# Nanobody mutations at the interface with HSDR_N

The target is the type I restriction enzyme R protein N terminus (HSDR_N) from an uncultured bacterium.

Target sequence: MPSWVRQHFVHFLLAHKGYPQALMANEVQVQLNGTKKRCDTVLYRRDLTARMIVEYKAPEIEITQKVFDQITRYNMVLKVDYLIVSNGLQHYCCRIDYEHNSYTFLQDIPEYQNL

Starting nanobody, numbered sequentially along the chain: EVQLVESGGGLVQPGRSLTLSCAASGFSIINYIAGWYRQAPGKQRELVAAINSDGPYSADSVKGRFTISRDNAKNSIYLQMNSLRPEDTALYYCALGDTSILSPPPGGGIYWGQGTQVTVSS

A model of the two together, with the target as the first chain:
């Protein structure tokens, strides 16, 4: 995954959606049941609770429904409410419903004040 | 085990400056998001400033006047408060969010100090 994909998307969140830089963490390593999982970008509310994860793919990987579903299922164990998948050319955002083990696509990425 | 101890609060006149300090013990602050919060009587606790490895952020209400910094060697976080106004009067807390815990249990994942009072009055 080229580094410009993450840099471009992080700048977009900061410049156009109001996400504060200090409340984003990149390449976050998380411990789950004795194993390690890396998250590409984690976004936090002002109370420091994690609310959203962004996963990046190479620009040549098309983000199909199957690809998105696999990434979402893989990340559901982390229990955040929102997931974005981006390849630098496409980005899709969903809200995860843990009660029904499902997710819903959002038409746009939430403004930070609504996160 | 983990402790955050704030210092540097006090009574100051409007227009003056204060520096708040937060010393962390029991762990390294390098991999945490650090923040300063304040709570005035009758109001909700609000984030004033935050910092991670990529740099600082200040809330709009204090932008240009308050700056957060950290010193990893001293395991400490600072808030430089300039041009103080009466509305900055509040109890100020330092906080650290552990980025390795995305879904903490209630009361976990965030470490809080006890608070230091800042009063701005003529």
């Amino acid at each position: 995954m080229p580094s410009w994909v993450r840099q471009h998307f992080v700048h977009f969140l900061l410049a156009h959606k109001g996400y504060p830089q200090a409340l984003m963490a990149n390449e976050v390593q998380v411990q789950l049941n004795g194993t390690k999982k890396r998250c590409d970008t984690v976004l936090y509310r002002r109370d420091l609770t994690a609310r959203m994860i962004v996963e990046y793919k190479a620009p040549e990987i098309e983000i199909t429904q199957k690809v998105f579903d696999q990434i979402t299922r893989y990340n559901m164990v982390l229990k955040v409410d929102y997931l974005i998948v981006s390849n630098g050319l496409q980005h899709y955002c969903c809200r995860i419903d843990y009660e029904h083990n499902s997710y819903t696509f959002l038409q746009d990425i939430p403004e930070y004040q609504n996160l | 085990e983990v402790q955050l101890v704030e210092s540097g609060g006090g009574l100051v006149q409007p227009g003056r400056s204060l520096t708040l300090s937060c010393a962390a013990s029991g762990f390294s602050i390098i991999n945490y998001i650090a923040g300063w919060y304040r709570q005035a009587p009758g109001k909700q606790r609000e984030l004033v400033a935050a910092i991670n490895s990529d740099g600082p952020y200040s809330a709009d209400s204090v932008k240009g006047r308050f700056t957060i910094s950290r010193d990893n060697a001293k395991n400490s976080i600072y808030l430089q408060m300039n041009s103080l106004r009466p509305e900055d009067t509040a109890l100020y807390y330092c906080a650290l969010g552990d980025t390795s815990i995305l879904s903490p249990p209630p009361g976990g994942g965030i470490y809080w100090g006890q608070g230091t009072q800042v009063t701005v009055s003529s």

All structures and binding outcomes described here come from computation, and none has been measured.

## Round 1: L102M

L102, in the nanobody's CDR3, sits against a hydrophobic cluster formed by the target's V30, V42, A50 and L78. With methionine in its place, computed binding goes down sharply. The variant has no reliable pose to inspect, but a longer, more flexible side chain may fit this cluster less well than a compact, branched one.

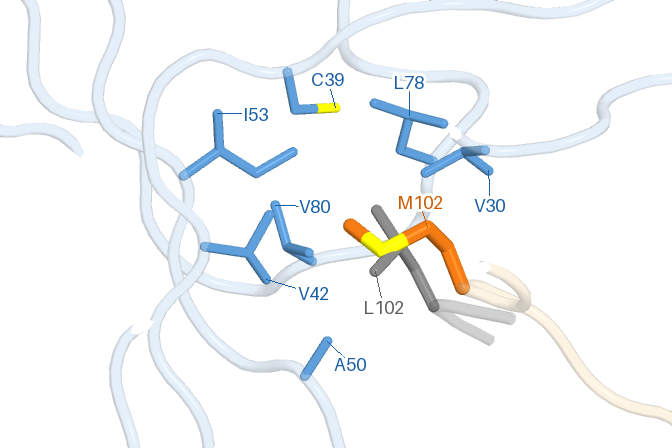
L102M near target V30, V42, A50 and L78, with the old side chain in gray, the new one in orange and target residues in blue. Only one of the repeated predictions is pictured each time, with dashes for its possible hydrogen bonds; some don't hold up in repeat predictions, and the text doesn't count them.

## Round 2: D54I

D54 in CDR2 lies against the target's Q21 and hydrogen-bonds to it through its own backbone. The isoleucine variant scores below the incumbent, which is still the starting design. Its placement is uncertain. Isoleucine has the same backbone groups, so the cost probably comes from putting a bulky, nonpolar side chain beside a polar glutamine.

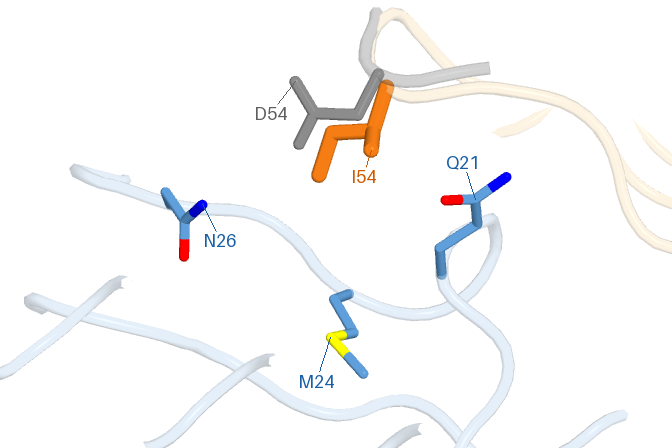
D54I with target Q21, M24 and N26.

## Round 3: T99Y

This mutation puts tyrosine at CDR3 position 99, where threonine rests on Y44 of a target strand. It is predicted to destabilize the complex severely. No dependable pose emerges, and I suspect the ring needs more room than the strand surface leaves.

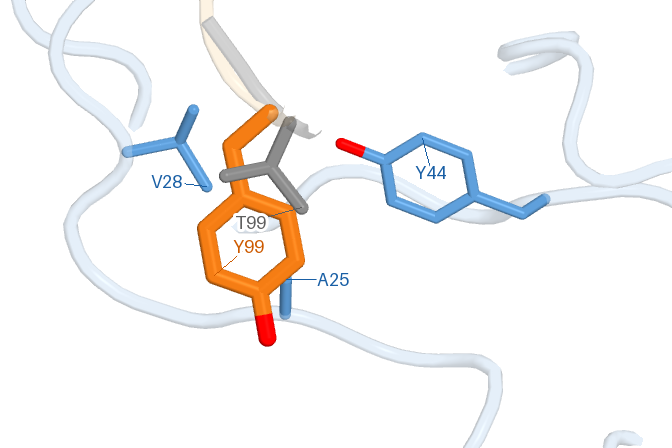
T99Y beside target A25, V28 and Y44.

## Round 4: I33L

I33 in CDR1 contacts the target's L23, Y44 and L48, and leucine offers the same volume with the branch one carbon farther out. The variant is predicted to bind far more weakly. It cannot be placed with confidence, but since hydrophobicity hardly changes, side-chain shape is the likely issue.

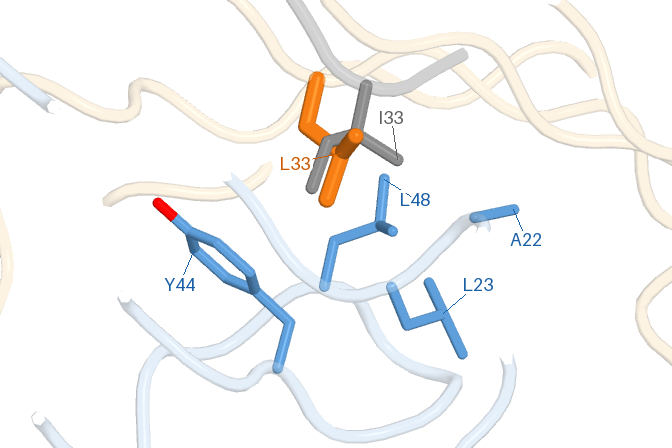
I33L among target A22, L23, Y44 and L48.

## Round 5: P56T

P56 in CDR2, which only grazes the target's A22, becomes threonine. The mutation is predicted to be advantageous, and this variant becomes the incumbent.

T56 makes equally slight contact with A22, and the backbone hydrogen bond from the nanobody's D54 to the target's Q21 is lost, so the contacts do not explain the gain. Removing the proline ring may let CDR2 settle more comfortably.

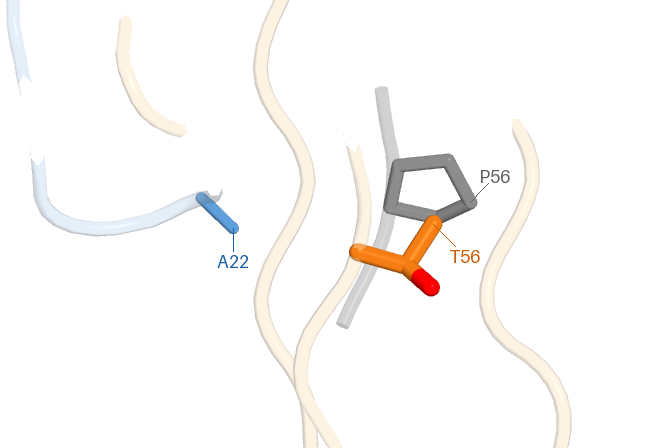
P56T next to target A22.

## Round 6: I110T

With T56 in place, threonine replaces I110, a CDR3 residue that leans on L48 in a target loop. The variant scores far below the incumbent and yields no trustworthy pose. Threonine keeps the β-branch but is shorter and carries a hydroxyl, which probably makes it a poor cover for a leucine.

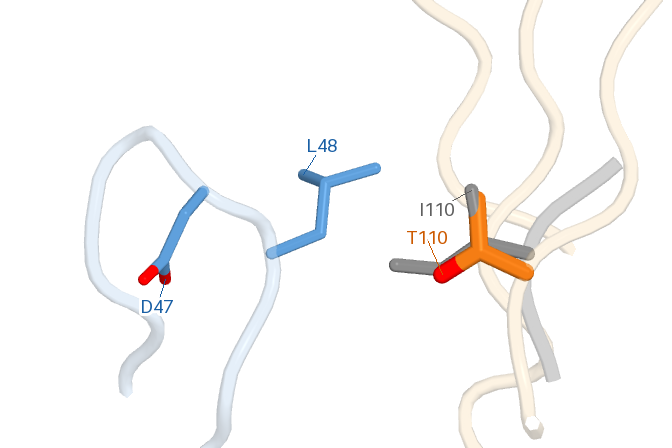
I110T with target D47 and L48.

## Round 7: A50F

The nanobody's A50, in CDR2, lies just within reach of the target's A22 and L23. Phenylalanine here is predicted to be very damaging. The bound arrangement is unresolved, but light contact need not mean spare room, and the ring may hold the target loop away from CDR2.

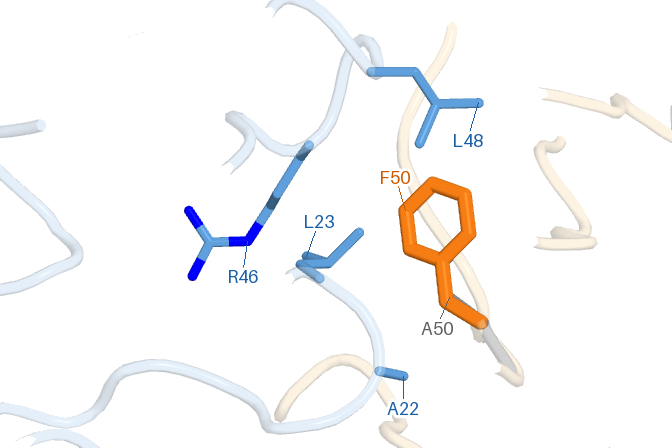
Nanobody A50F, laid onto the incumbent's pose, with target A22, L23, R46 and L48.

## Round 8: I33L with T56

Leucine is tried at position 33 again, now in the T56 background, where I33 still meets the target's L23, Y44 and L48. Computed binding goes down, and isoleucine stays.

This time there is a pose to read: L33 keeps its packing against Y44 but loses it against L23 and L48. That supports the idea that isoleucine's shape lets it span the patch in a way its isomer cannot.

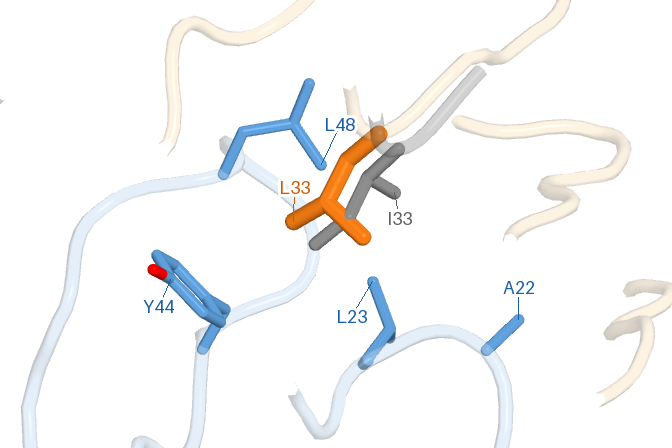
I33L shown with target A22, L23, Y44 and L48.

## Round 9: S100T

S100 in CDR3 skims a target strand at Q29, V30 and Q31. Threonine is predicted to be tolerated, scoring about level with the incumbent, and is not carried forward. T100 brushes the same target residues and also V28, but these contacts seem too light for the extra methyl group to matter.

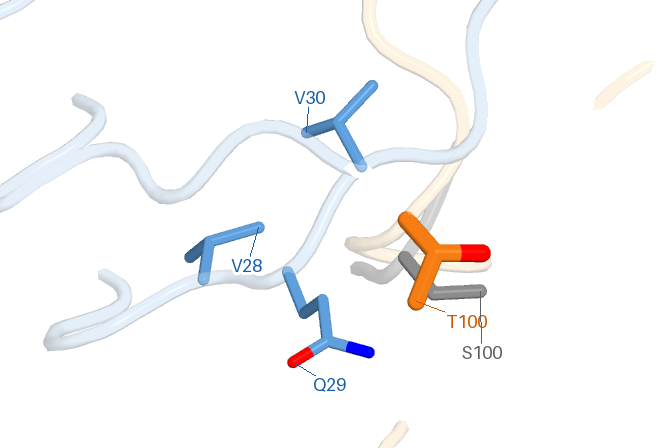
S100T alongside target V28, Q29 and V30.

## Round 10: S100Y

The same serine, at the edge of the target's Q29, V30 and Q31, now becomes tyrosine. Computed binding drops steeply, and no convincing pose is found. Taken with the threonine result, this suggests room for a small addition beside the strand but not for an aromatic ring.

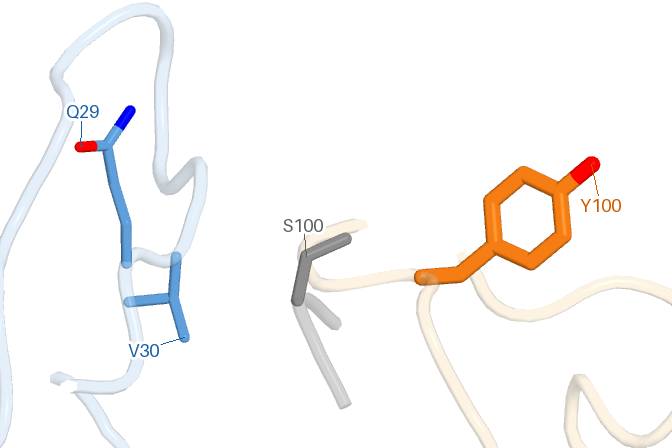
S100Y, superimposed on the incumbent's pose, with target Q29 and V30.

## Round 11: I33E

Glutamate replaces the CDR1 isoleucine that nestles among the target's L23, Y44 and L48. The mutation is predicted to destabilize the complex greatly. Its contacts cannot be assigned reliably, but a carboxylate here would probably lose isoleucine's fit and also pay to shed water against a largely nonpolar surface.

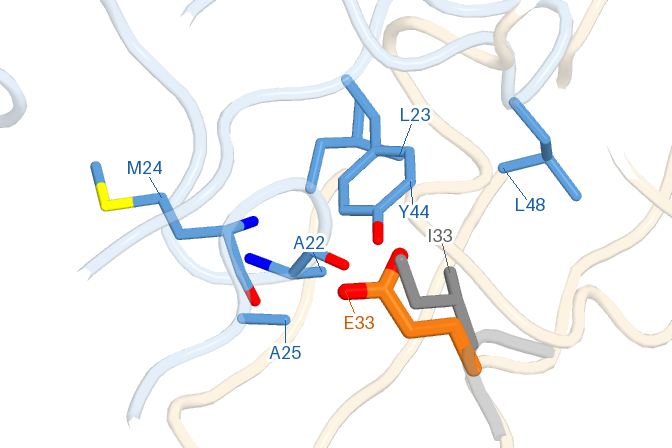
I33E, placed in the incumbent's pose, with target residues including L23, Y44 and L48.

## Round 12: I110K

I110, the CDR3 partner of the target's L48, is changed to lysine. The result is predicted to bind much more weakly, and its position on the target is ill defined. Although the target's D47 is nearby, any charge attraction appears insufficient. As with threonine, the likely cost is the loss of a well-shaped hydrophobic contact with L48.

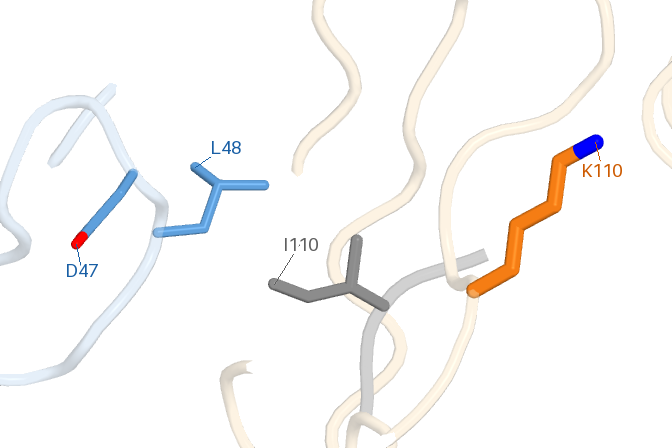
I110K, overlaid on the incumbent's pose, near target D47 and L48.

## Round 13: L102I

Isoleucine takes the place of L102 in CDR3, against the target's V30, V42, A50 and L78. This variant is predicted to bind more tightly and becomes the incumbent, carrying P56T and L102I.

I102 touches the same residues, so the gain is not explained by new partners. Given the methionine result, my reading is that the cluster favors a compact, branched side chain, and that β-branching improves the fit or steadies the loop.

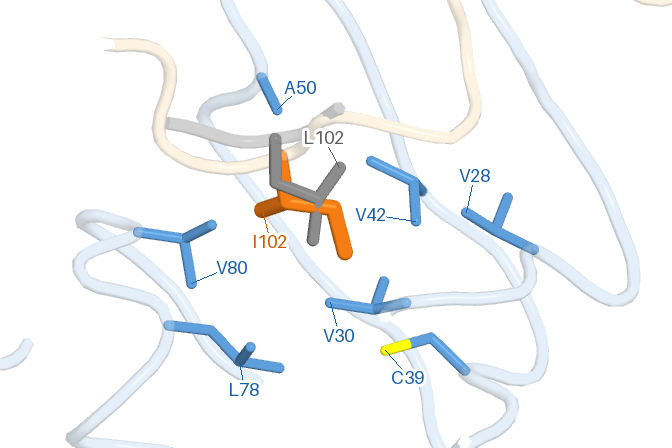
L102I among target residues including V30, V42, A50 and L78.

## Round 14: G97R

G97 in CDR3 has only marginal contact with the target's L48, and this mutation gives it an arginine side chain. Computed binding goes up, so R97 joins T56 and I102 in the incumbent.

R97 lies against the target's Y44 and L48 and hydrogen-bonds to the L48 backbone, while the nanobody's I33 gives up its own packing against L48. The exchange probably pays because arginine can cover nonpolar surface with its aliphatic stem and offer hydrogen-bond donors at its tip.

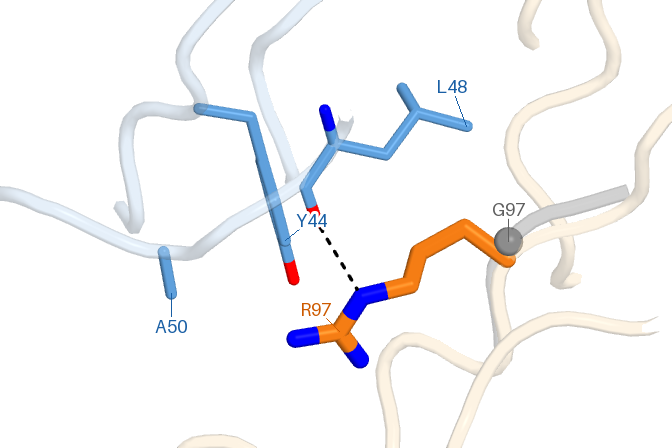
G97R with target Y44, L48 and A50.

## Round 15: T99A

In the current incumbent, T99 of CDR3 rests against the target's A25. Trimmed to alanine, the design scores below the incumbent.

A99 makes a backbone hydrogen bond to the target's Y44, but the packing against A25 is gone, and the nanobody's I33 and framework L47 both lose their packing against the target's L23. Threonine's bulk may help seat the neighboring interface as well as supplying a contact of its own.

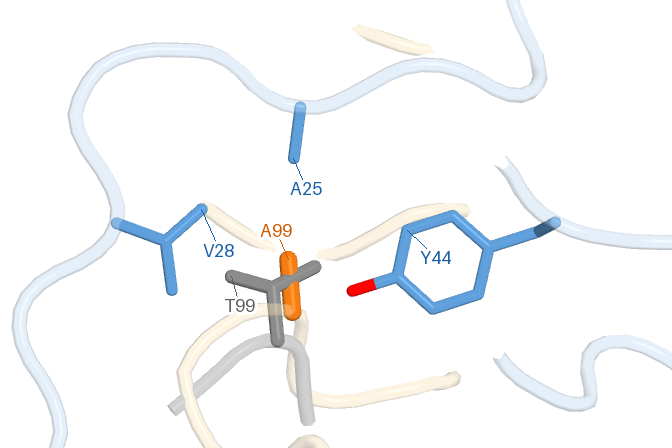
T99A near target A25, V28 and Y44.

## Round 16: A50D

Aspartate replaces the nanobody's A50, which lightly touches the target's A22 and L23. The change is predicted to be highly damaging, and no well-defined complex results. Burying a charge beside nonpolar residues is a plausible cause, though the phenylalanine result suggests that added size alone may be a problem.

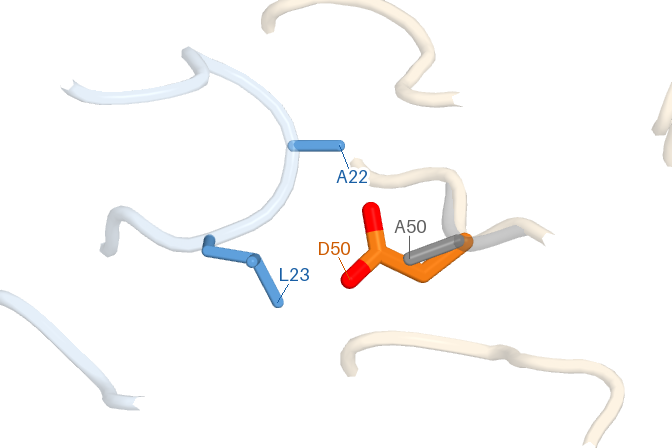
Nanobody A50D, laid onto the incumbent's pose, beside target A22 and L23.

## Round 17: T99V

T99, in contact with the target's A25, becomes valine, which swaps the hydroxyl for a methyl group. Computed binding is essentially unchanged, and threonine is retained.

V99 packs against the target's A25 and Y44 and makes a backbone hydrogen bond to Y44, without any clear benefit. Set beside tyrosine and alanine, this suggests that a modest, β-branched shape matters more here than the hydroxyl does.

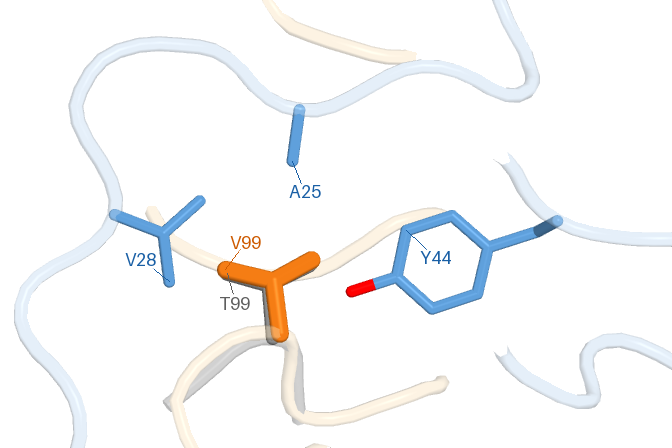
T99V with target A25, V28 and Y44.

## Round 18: S58Y

S58 in CDR2 has no persistent contact with the target. A tyrosine there scores about the same as the incumbent and is not kept. Y58 finds no lasting partner either, so the ring presumably sits clear of the interface.

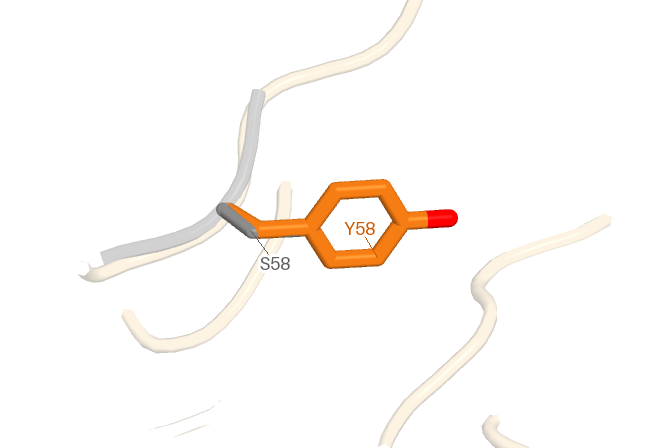
S58Y, with no target residue close enough to be drawn.

## The best design and what the target favors

The best design is the round 14 variant, which carries P56T, G97R and L102I and is predicted to bind far more tightly than the starting nanobody, with a confidently modelled interface.

Its sequence is: EVQLVESGGGLVQPGRSLTLSCAASGFSIINYIAGWYRQAPGKQRELVAAINSDGTYSADSVKGRFTISRDNAKNSIYLQMNSLRPEDTALYYCALRDTSIISPPPGGGIYWGQGTQVTVSS

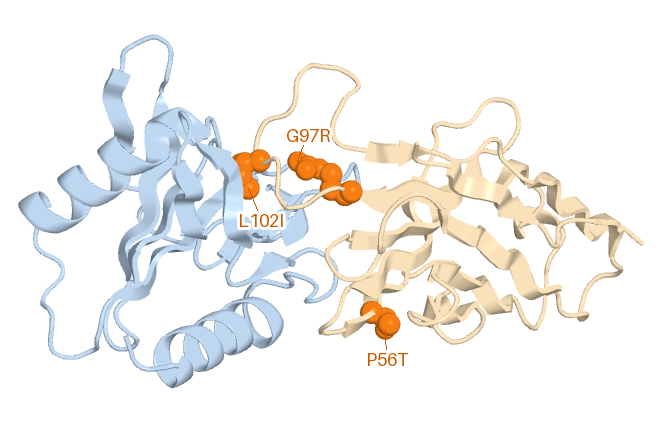
The whole final complex, with the target in pale blue, the nanobody in pale orange and the side chains at P56T, G97R and L102I as orange spheres.

The predictions favor close hydrophobic fit on two target patches. The patch formed by L23, Y44 and L48 is covered by the nanobody's I33, R97 and I110, helped by framework Y37 and L47. Isoleucine is preferred over everything else tried at 33 and 110, and arginine at 97 combines packing with a hydrogen bond to the target backbone. The patch formed by V30, V42 and L78 takes nanobody residue 102, where isoleucine ranks above leucine and methionine falls well behind.

Around these patches, the modelled hydrogen bonds go to the target's backbone: from the nanobody's N52 to Q21, A22 and M24, from its Y37 to R46, and from its S103 to L78. Its Y57 also rests on the target's P20 and R46. None of these nanobody residues is mutated in the series, so their importance is inferred from the structure alone.

Elsewhere on the nanobody, the predictions favor alanine at 50, serine or threonine at 100, threonine or valine at 99, aspartate over isoleucine at 54, and threonine over proline at 56, while 58 accepts serine or tyrosine. They argue against aromatic rings at 50, 99 and 100, against acidic residues at 33 and 50, and against polar or charged replacements for I110.